Mutating a nanobody against a DUF600 family protein

The starting design was a 117-residue nanobody, modeled with all three binding loops and part of its framework against a DUF600 family protein from Eubacteriales. All structures and outcomes described here were computed, not measured in an assay.

Target: MNLDFQDIFNELLNILPSGWENAIFMAEYTSGSYSMRCYSKESNNNYINVMKMKGISKPQVIKTYKALNDIFQKERMELVESSWYAITLKFDKNGKFSSDFDYNSHEENVLEYLEQWEQKNVL

Starting design: QVQLQESGGGLVQPGGSLRLSCAASGSTVILLLMGWYRQAPGKQRELVAAIFREGITSYADSVKGRFTISRDNAKNTVYLQMNSLKPEDTAVYYCTALSLQGRTTYWGQGTQVTVSS

The nanobody sat across a target helix bearing Phe5, Gln6, Phe9, Asn10 and Leu13, and reached the neighboring turn and strand around Gly95. Numbering is sequential along each chain; below, mutated residues belong to the binder and their contact partners to the target. Each round was compared with the working design, the best obtained up to that point.

The first round changed Ile30 to Asn and Leu33 to Phe in CDR1. Ile30 had rested on target Asn94, and Leu33 on Phe5 and Gln6. According to the structural model, binding fell sharply. No reliable pose emerged; added polarity at 30 or bulk at 33 could have been responsible.

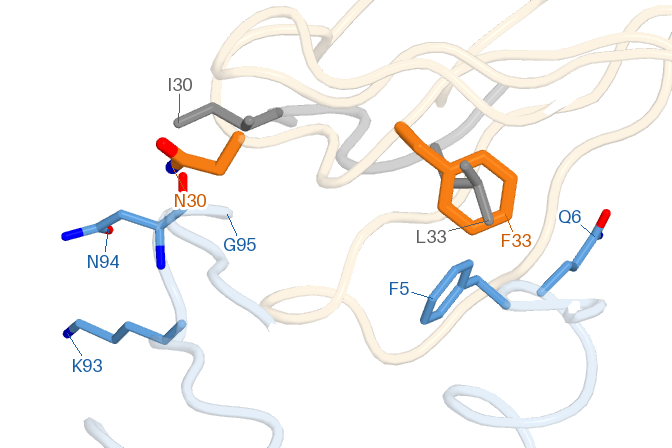
Ile30 to Asn and Leu33 to Phe near target Phe5, Gln6 and Asn94, with old side chains gray, new ones orange and target residues blue. The close-ups each come from a single predicted structure, whose polar contacts are dashed; only those that persist from model to model count as bonds in the text.

Next came Ser58 to Gly and Tyr59 to Arg in CDR2. Ser58 had hydrogen-bonded to the target's Leu3 backbone, while Tyr59 grazed Met1 and Asn2. With both mutations present, the binder's hold was predicted to stay about the same. Gly58 made no lasting contact and Arg59 remained peripheral, suggesting that the hydrogen bond was dispensable.

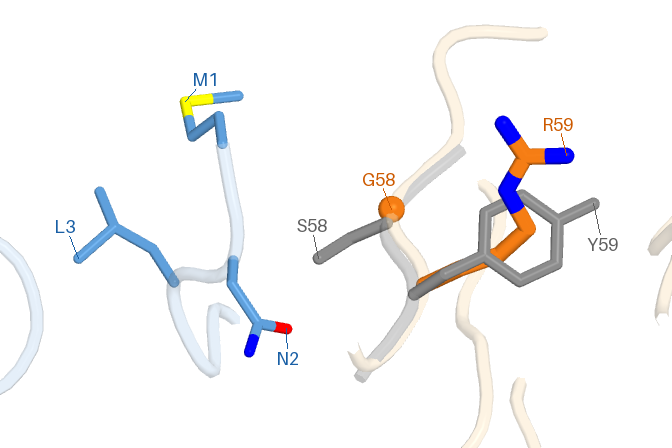
Ser58 to Gly and Tyr59 to Arg beside target Met1, Asn2 and Leu3.

Round three combined Ser58 to Asn with Arg103 to Ile. From CDR3, Arg103 had hydrogen-bonded to the backbone of target Leu13, Leu16 and Pro17. The variant performed far worse in the prediction. Asn58 preserved the bond to Leu3, but Ile103 lost contact. Isoleucine's side chain cannot donate hydrogen bonds to backbone carbonyls, making it the likelier cause.

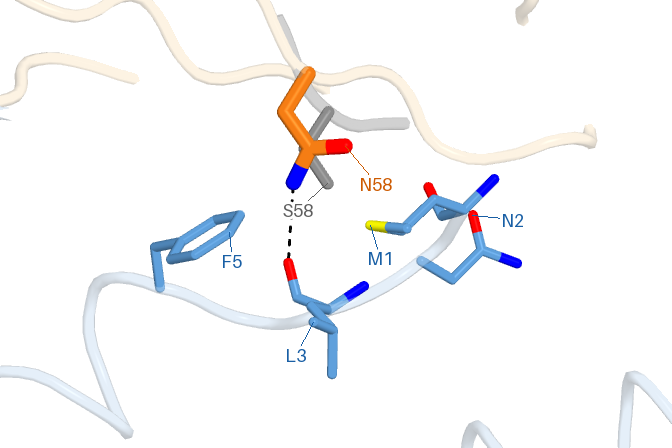
Ser58 to Asn near target Asn2, Leu3 and Phe5.

Round four changed Leu98 to Ile and Leu100 to Phe in CDR3, where Leu98 had lain against target Phe9, and Leu100 against Leu13 and Trp20. When these were modeled, the complex was strongly destabilized and its arrangement uncertain. Both replacements were hydrophobic, so shape probably mattered here.

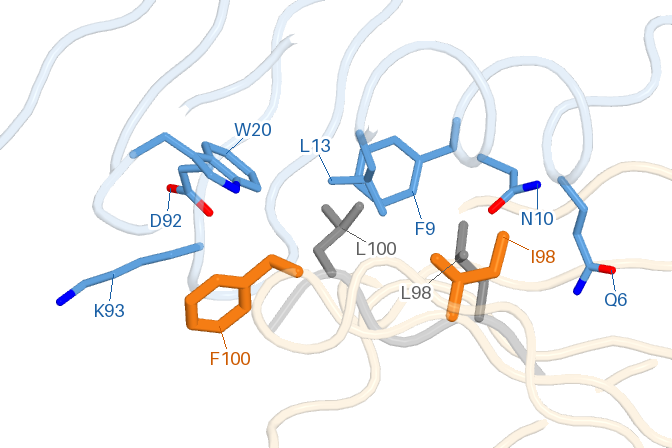
Leu98 to Ile and Leu100 to Phe near target Phe9, Leu13 and Trp20.

Leu33 to Asn and Tyr59 to Phe followed, altering the contact with target Phe5 and Gln6 and the marginal one with Met1 and Asn2. Predicted affinity declined. The nanobody adopted a different pose, with Asn33 touching Leu111 and hydrogen-bonding to its backbone, and Phe59 brushing target Gly32 and Ser33. A polar residue at 33 may have suited the original site poorly.

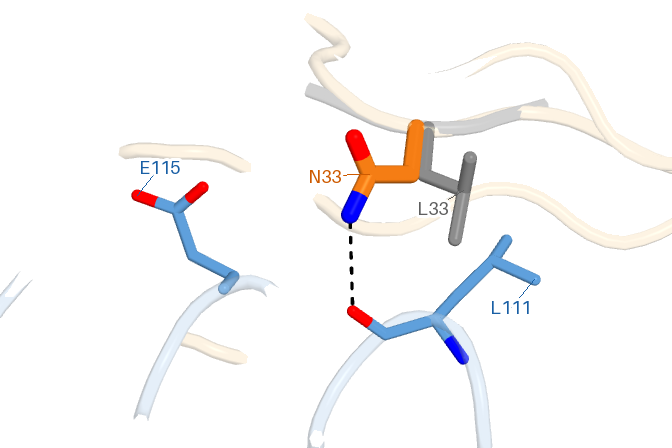
Leu33 to Asn near target Leu111 and Glu115, with the earlier binder superposed on the variant's pose.

Round six paired Ile30 to Ser, at the Asn94 contact, with Glu54 to Phe in CDR2. Glu54 had hydrogen-bonded to the target's Phe97 backbone. This variant was predicted to bind much less tightly. It found no dependable pose, so reduced packing at 30 could not be separated from an aromatic ring at a polar contact.

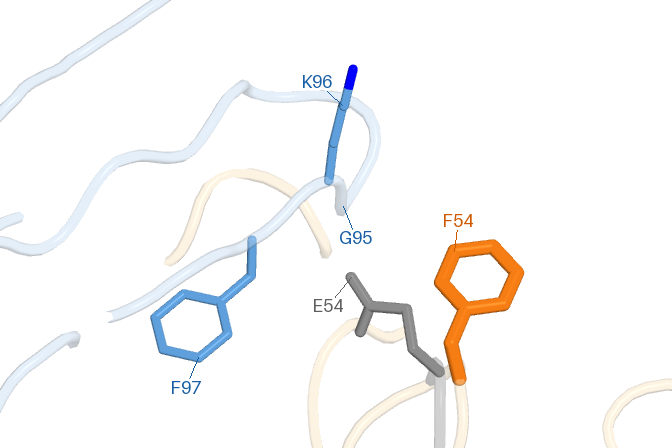
Glu54 to Phe near target Gly95, Lys96 and Phe97, superposed on the earlier pose.

Round seven changed Glu54 to Leu, again at the Phe97 backbone, and Thr105 to Asn. In CDR3, Thr105 had packed against target Gln6 and hydrogen-bonded to Asn10. The model indicated a large decrease in binding and could not place the nanobody reliably. Leucine lacks a polar group and asparagine lacks threonine's methyl; either might have mattered.

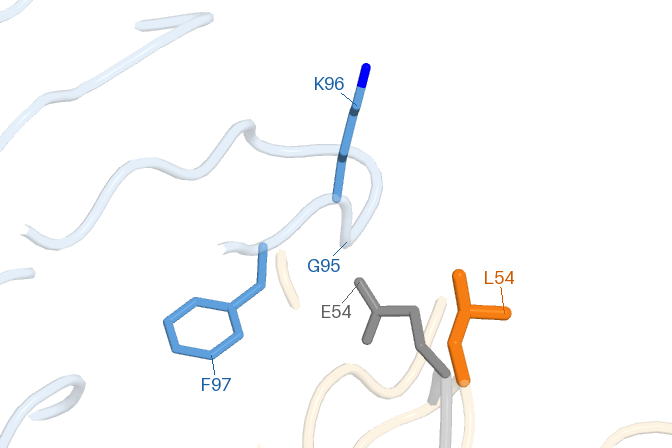
Glu54 to Leu beside target Gly95, Lys96 and Phe97, superposed on the earlier pose.

In round eight, Leu98 to Pro and Thr105 to Tyr altered the contacts with target Phe9, Gln6 and Asn10. With these in place, the hold was expected to loosen greatly. The pose was unresolved. Proline may have distorted CDR3, or tyrosine crowded the target helix.

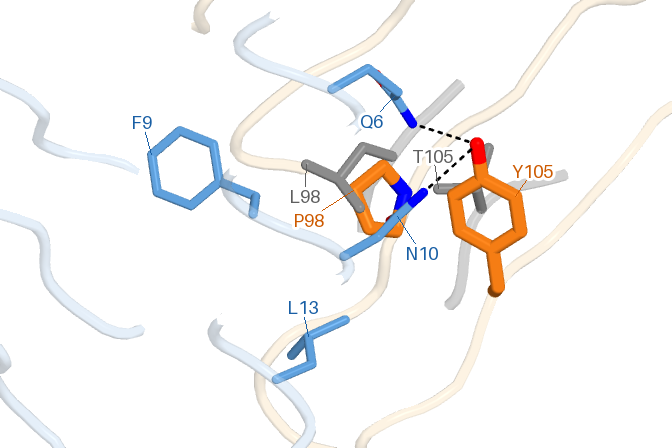
Leu98 to Pro and Thr105 to Tyr near target Gln6, Phe9 and Asn10.

Round nine changed Leu33 to Pro and Leu100 to Phe, at the contacts with target Phe5 and Gln6 and with Leu13 and Trp20, respectively. The variant fared far worse computationally and had no trustworthy pose. Phe100 had now appeared in two poor variants, though proline's backbone constraint offered another explanation.

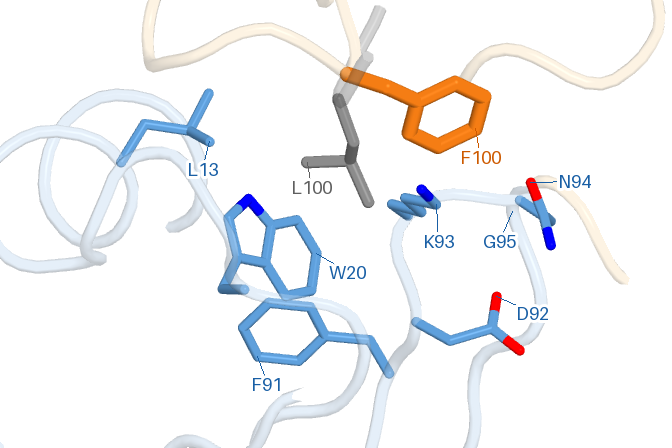
Leu100 to Phe near target Leu13, Trp20 and Lys93, superposed on the earlier pose.

Glu54 to Arg and Leu98 to Tyr next replaced partners of target Phe97 and Phe9. The modeled complex was greatly destabilized, without a settled arrangement. Arginine might have been repelled by nearby target Lys96, or tyrosine been too large against the helix.

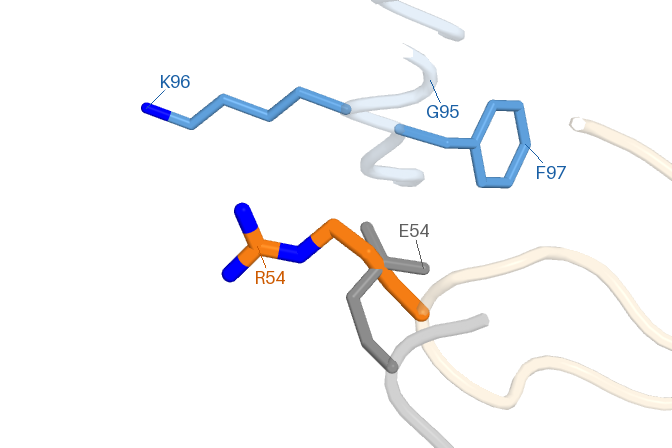
Glu54 to Arg near target Gly95, Lys96 and Phe97.

Round eleven combined Leu32 to Val in CDR1 with Gln101 to Ala in CDR3. Leu32 had contacted target Phe9 and Gly95, while Gln101 only skimmed Lys93 and Asn94. Predicted affinity improved, and this became the working design. Val32 retained Gly95, Ala101 packed against Lys93 with a backbone-to-backbone hydrogen bond, and Leu100 also reached Lys93. The smaller side chains may together have let the turn approach more closely.

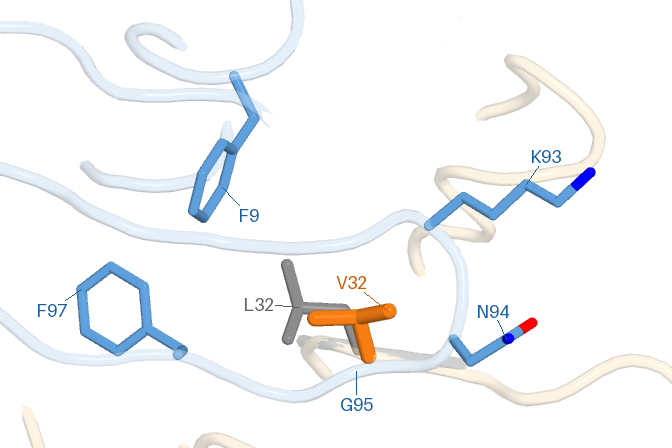
Leu32 to Val near target Phe9, Gly95 and Phe97.

Round twelve changed Phe52 to Met and Leu100 to Arg. From CDR2, Phe52 had met target Phe5, Phe9 and Phe97, while Leu100 touched Phe9, Leu13, Trp20 and Lys93. The variant was predicted to bind far less tightly, and no credible pose was found. Losing an aromatic ring or introducing charge into this largely nonpolar patch could explain that.

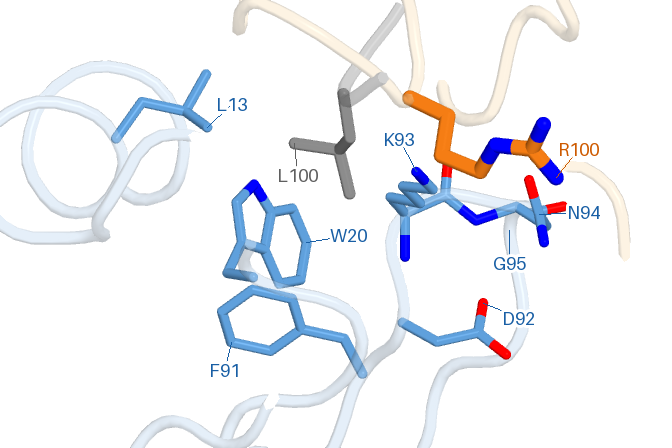
Leu100 to Arg near target Leu13, Trp20 and Lys93, superposed on the earlier pose.

Arg53 to Tyr and Ile56 to Glu followed in CDR2. Arg53 had hardly reached target Asn94, and Ile56 had rested on Phe97. According to the model, binding increased, and both mutations were carried forward. Tyr53 lay against Gly95, Glu56 kept Phe97 while hydrogen-bonding to Ser99, and Glu54 formed a salt bridge with Lys96. These gains apparently outweighed lost hydrogen bonds from Ser58 to the target's Met1 backbone and from framework Asp61 to Asn2.

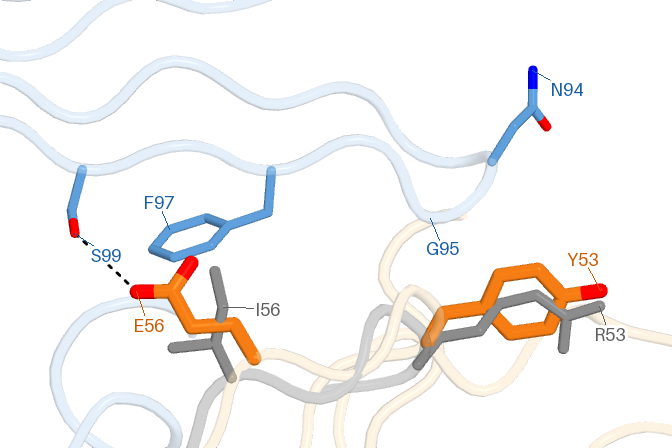
Arg53 to Tyr and Ile56 to Glu near target Gly95, Phe97 and Ser99.

Round fourteen changed Phe52 to Gly, within the target's phenylalanine cluster, and Leu98 to Phe, against Phe9. With this pair, the predicted hold loosened drastically and the pose became uncertain. Glycine probably left a cavity that a ring at 98 could not make good.

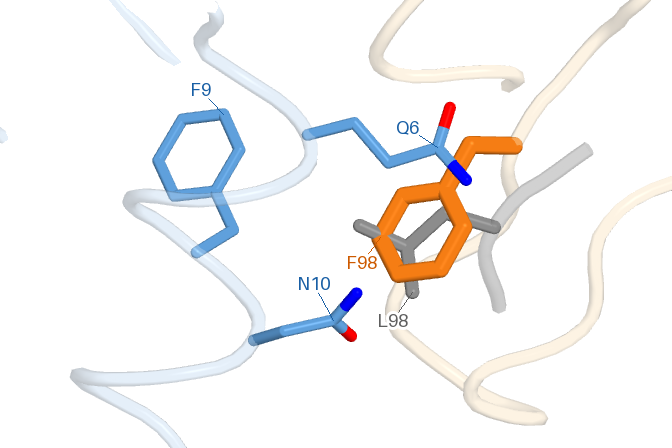
Leu98 to Phe near target Gln6, Phe9 and Asn10.

Round fifteen introduced Leu31 to Phe and Ser58 to Val. Leu31, in CDR1, had no stable target contact, and Ser58 now only brushed Met1 and Leu3. The variant performed on par with the working design in the prediction and was not retained. Phe31 stayed clear, while Val58 packed against Asn2 and Phe5, perhaps offsetting the loss of Glu54's salt bridge and Glu56's contact with Phe97.

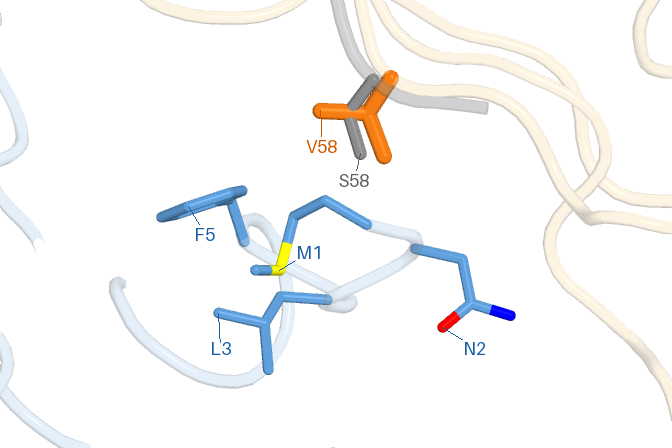
Ser58 to Val near target Asn2, Leu3 and Phe5.

Round sixteen combined Val32 to Leu, at target Gly95, with Glu56 to Asn, at Phe97 and Ser99. Modeling showed a strongly destabilized complex. Leu32 regained Phe9 and kept Gly95, but Asn56 disengaged, and Tyr53's packing and Glu54's salt bridge disappeared. Asparagine may have been too short to reach the strand, although the restored leucine could have contributed.

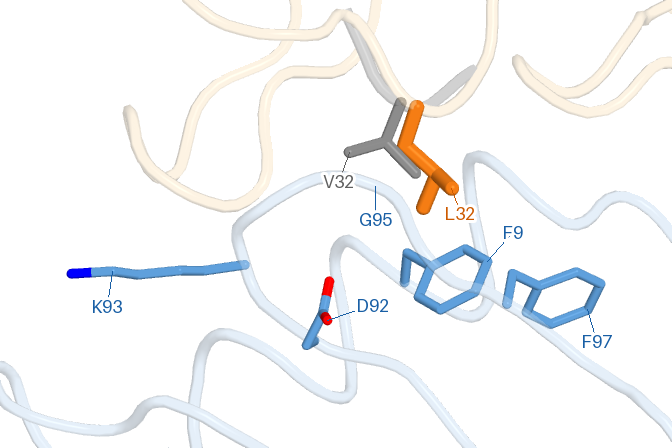
Val32 to Leu near target Phe9, Gly95 and Phe97.

Glu54 to Ser was then paired with Ser58 to Val. Glu54 had packed and formed a salt bridge with target Lys96, while Ser58 lightly touched Met1 and Leu3. Computed affinity was essentially unchanged, and the working design stood. Ser54 only grazed Gly95 and Phe97, and Val58 met Phe5. The salt bridge thus seemed inessential, at least with Val58 present.

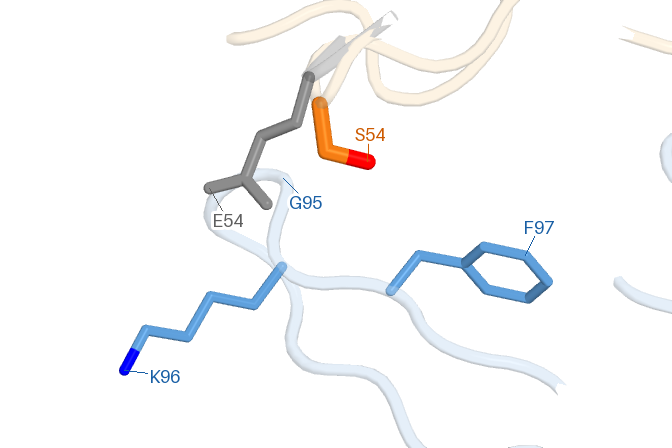
Glu54 to Ser near target Gly95, Lys96 and Phe97.

Round eighteen changed Phe52 to Leu, in the phenylalanine cluster, and Glu54 to Asp, at target Lys96. The variant was predicted to bind much less tightly. Leu52 lost Phe9, and Asp54 rested on Phe97 without the salt bridge. Binder residues Ile30, Val32 and Tyr59 gained contacts, but Tyr53, Glu56 and Ala101 lost packing. Since Ser54 had been tolerated, the missing ring was the likelier cause.

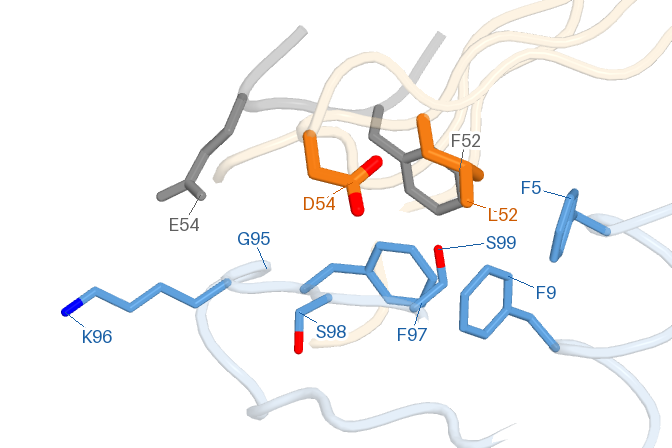
Phe52 to Leu and Glu54 to Asp near target Phe5, Phe9, Lys96 and Phe97.

The best design overall came from round thirteen and carried Leu32 to Val, Arg53 to Tyr, Ile56 to Glu and Gln101 to Ala. It was predicted to bind far better than the starting design, with a confidently modeled interface.

Final design: QVQLQESGGGLVQPGGSLRLSCAASGSTVILVLMGWYRQAPGKQRELVAAIFYEGETSYADSVKGRFTISRDNAKNTVYLQMNSLKPEDTAVYYCTALSLAGRTTYWGQGTQVTVSS

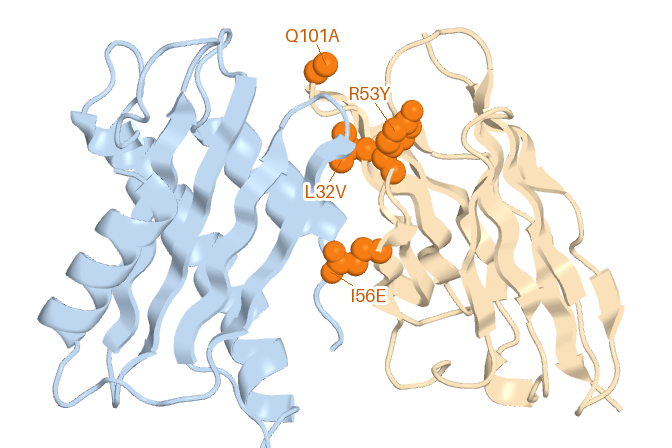
The whole final complex, with the target pale blue, the binder pale orange and side chains differing from the start as orange spheres.

Because mutations came in pairs, individual preferences remain inferences. The predictions favored a hydrophobic center, with binder Phe52 among the target's phenylalanines and leucines at 33, 98 and 100 along its helix. Around this lay polar anchors: Arg103 to the target backbone, Thr105 to Asn10, and the untested Thr96 and Tyr37 to Gln6 and Asp4. Along the target's turn and strand, they favored small residues at 32 and 101, Ile30 on Asn94, Tyr53 over Gly95, and Glu56 reaching Phe97 and Ser99. Position 54 accepted glutamate or serine, while 31, 58 and 59 appeared permissive. They argued against removing the ring at 52, replacing Arg103 with a nonpolar residue, or exchanging the central leucines for prolines, aromatic, polar or differently branched residues.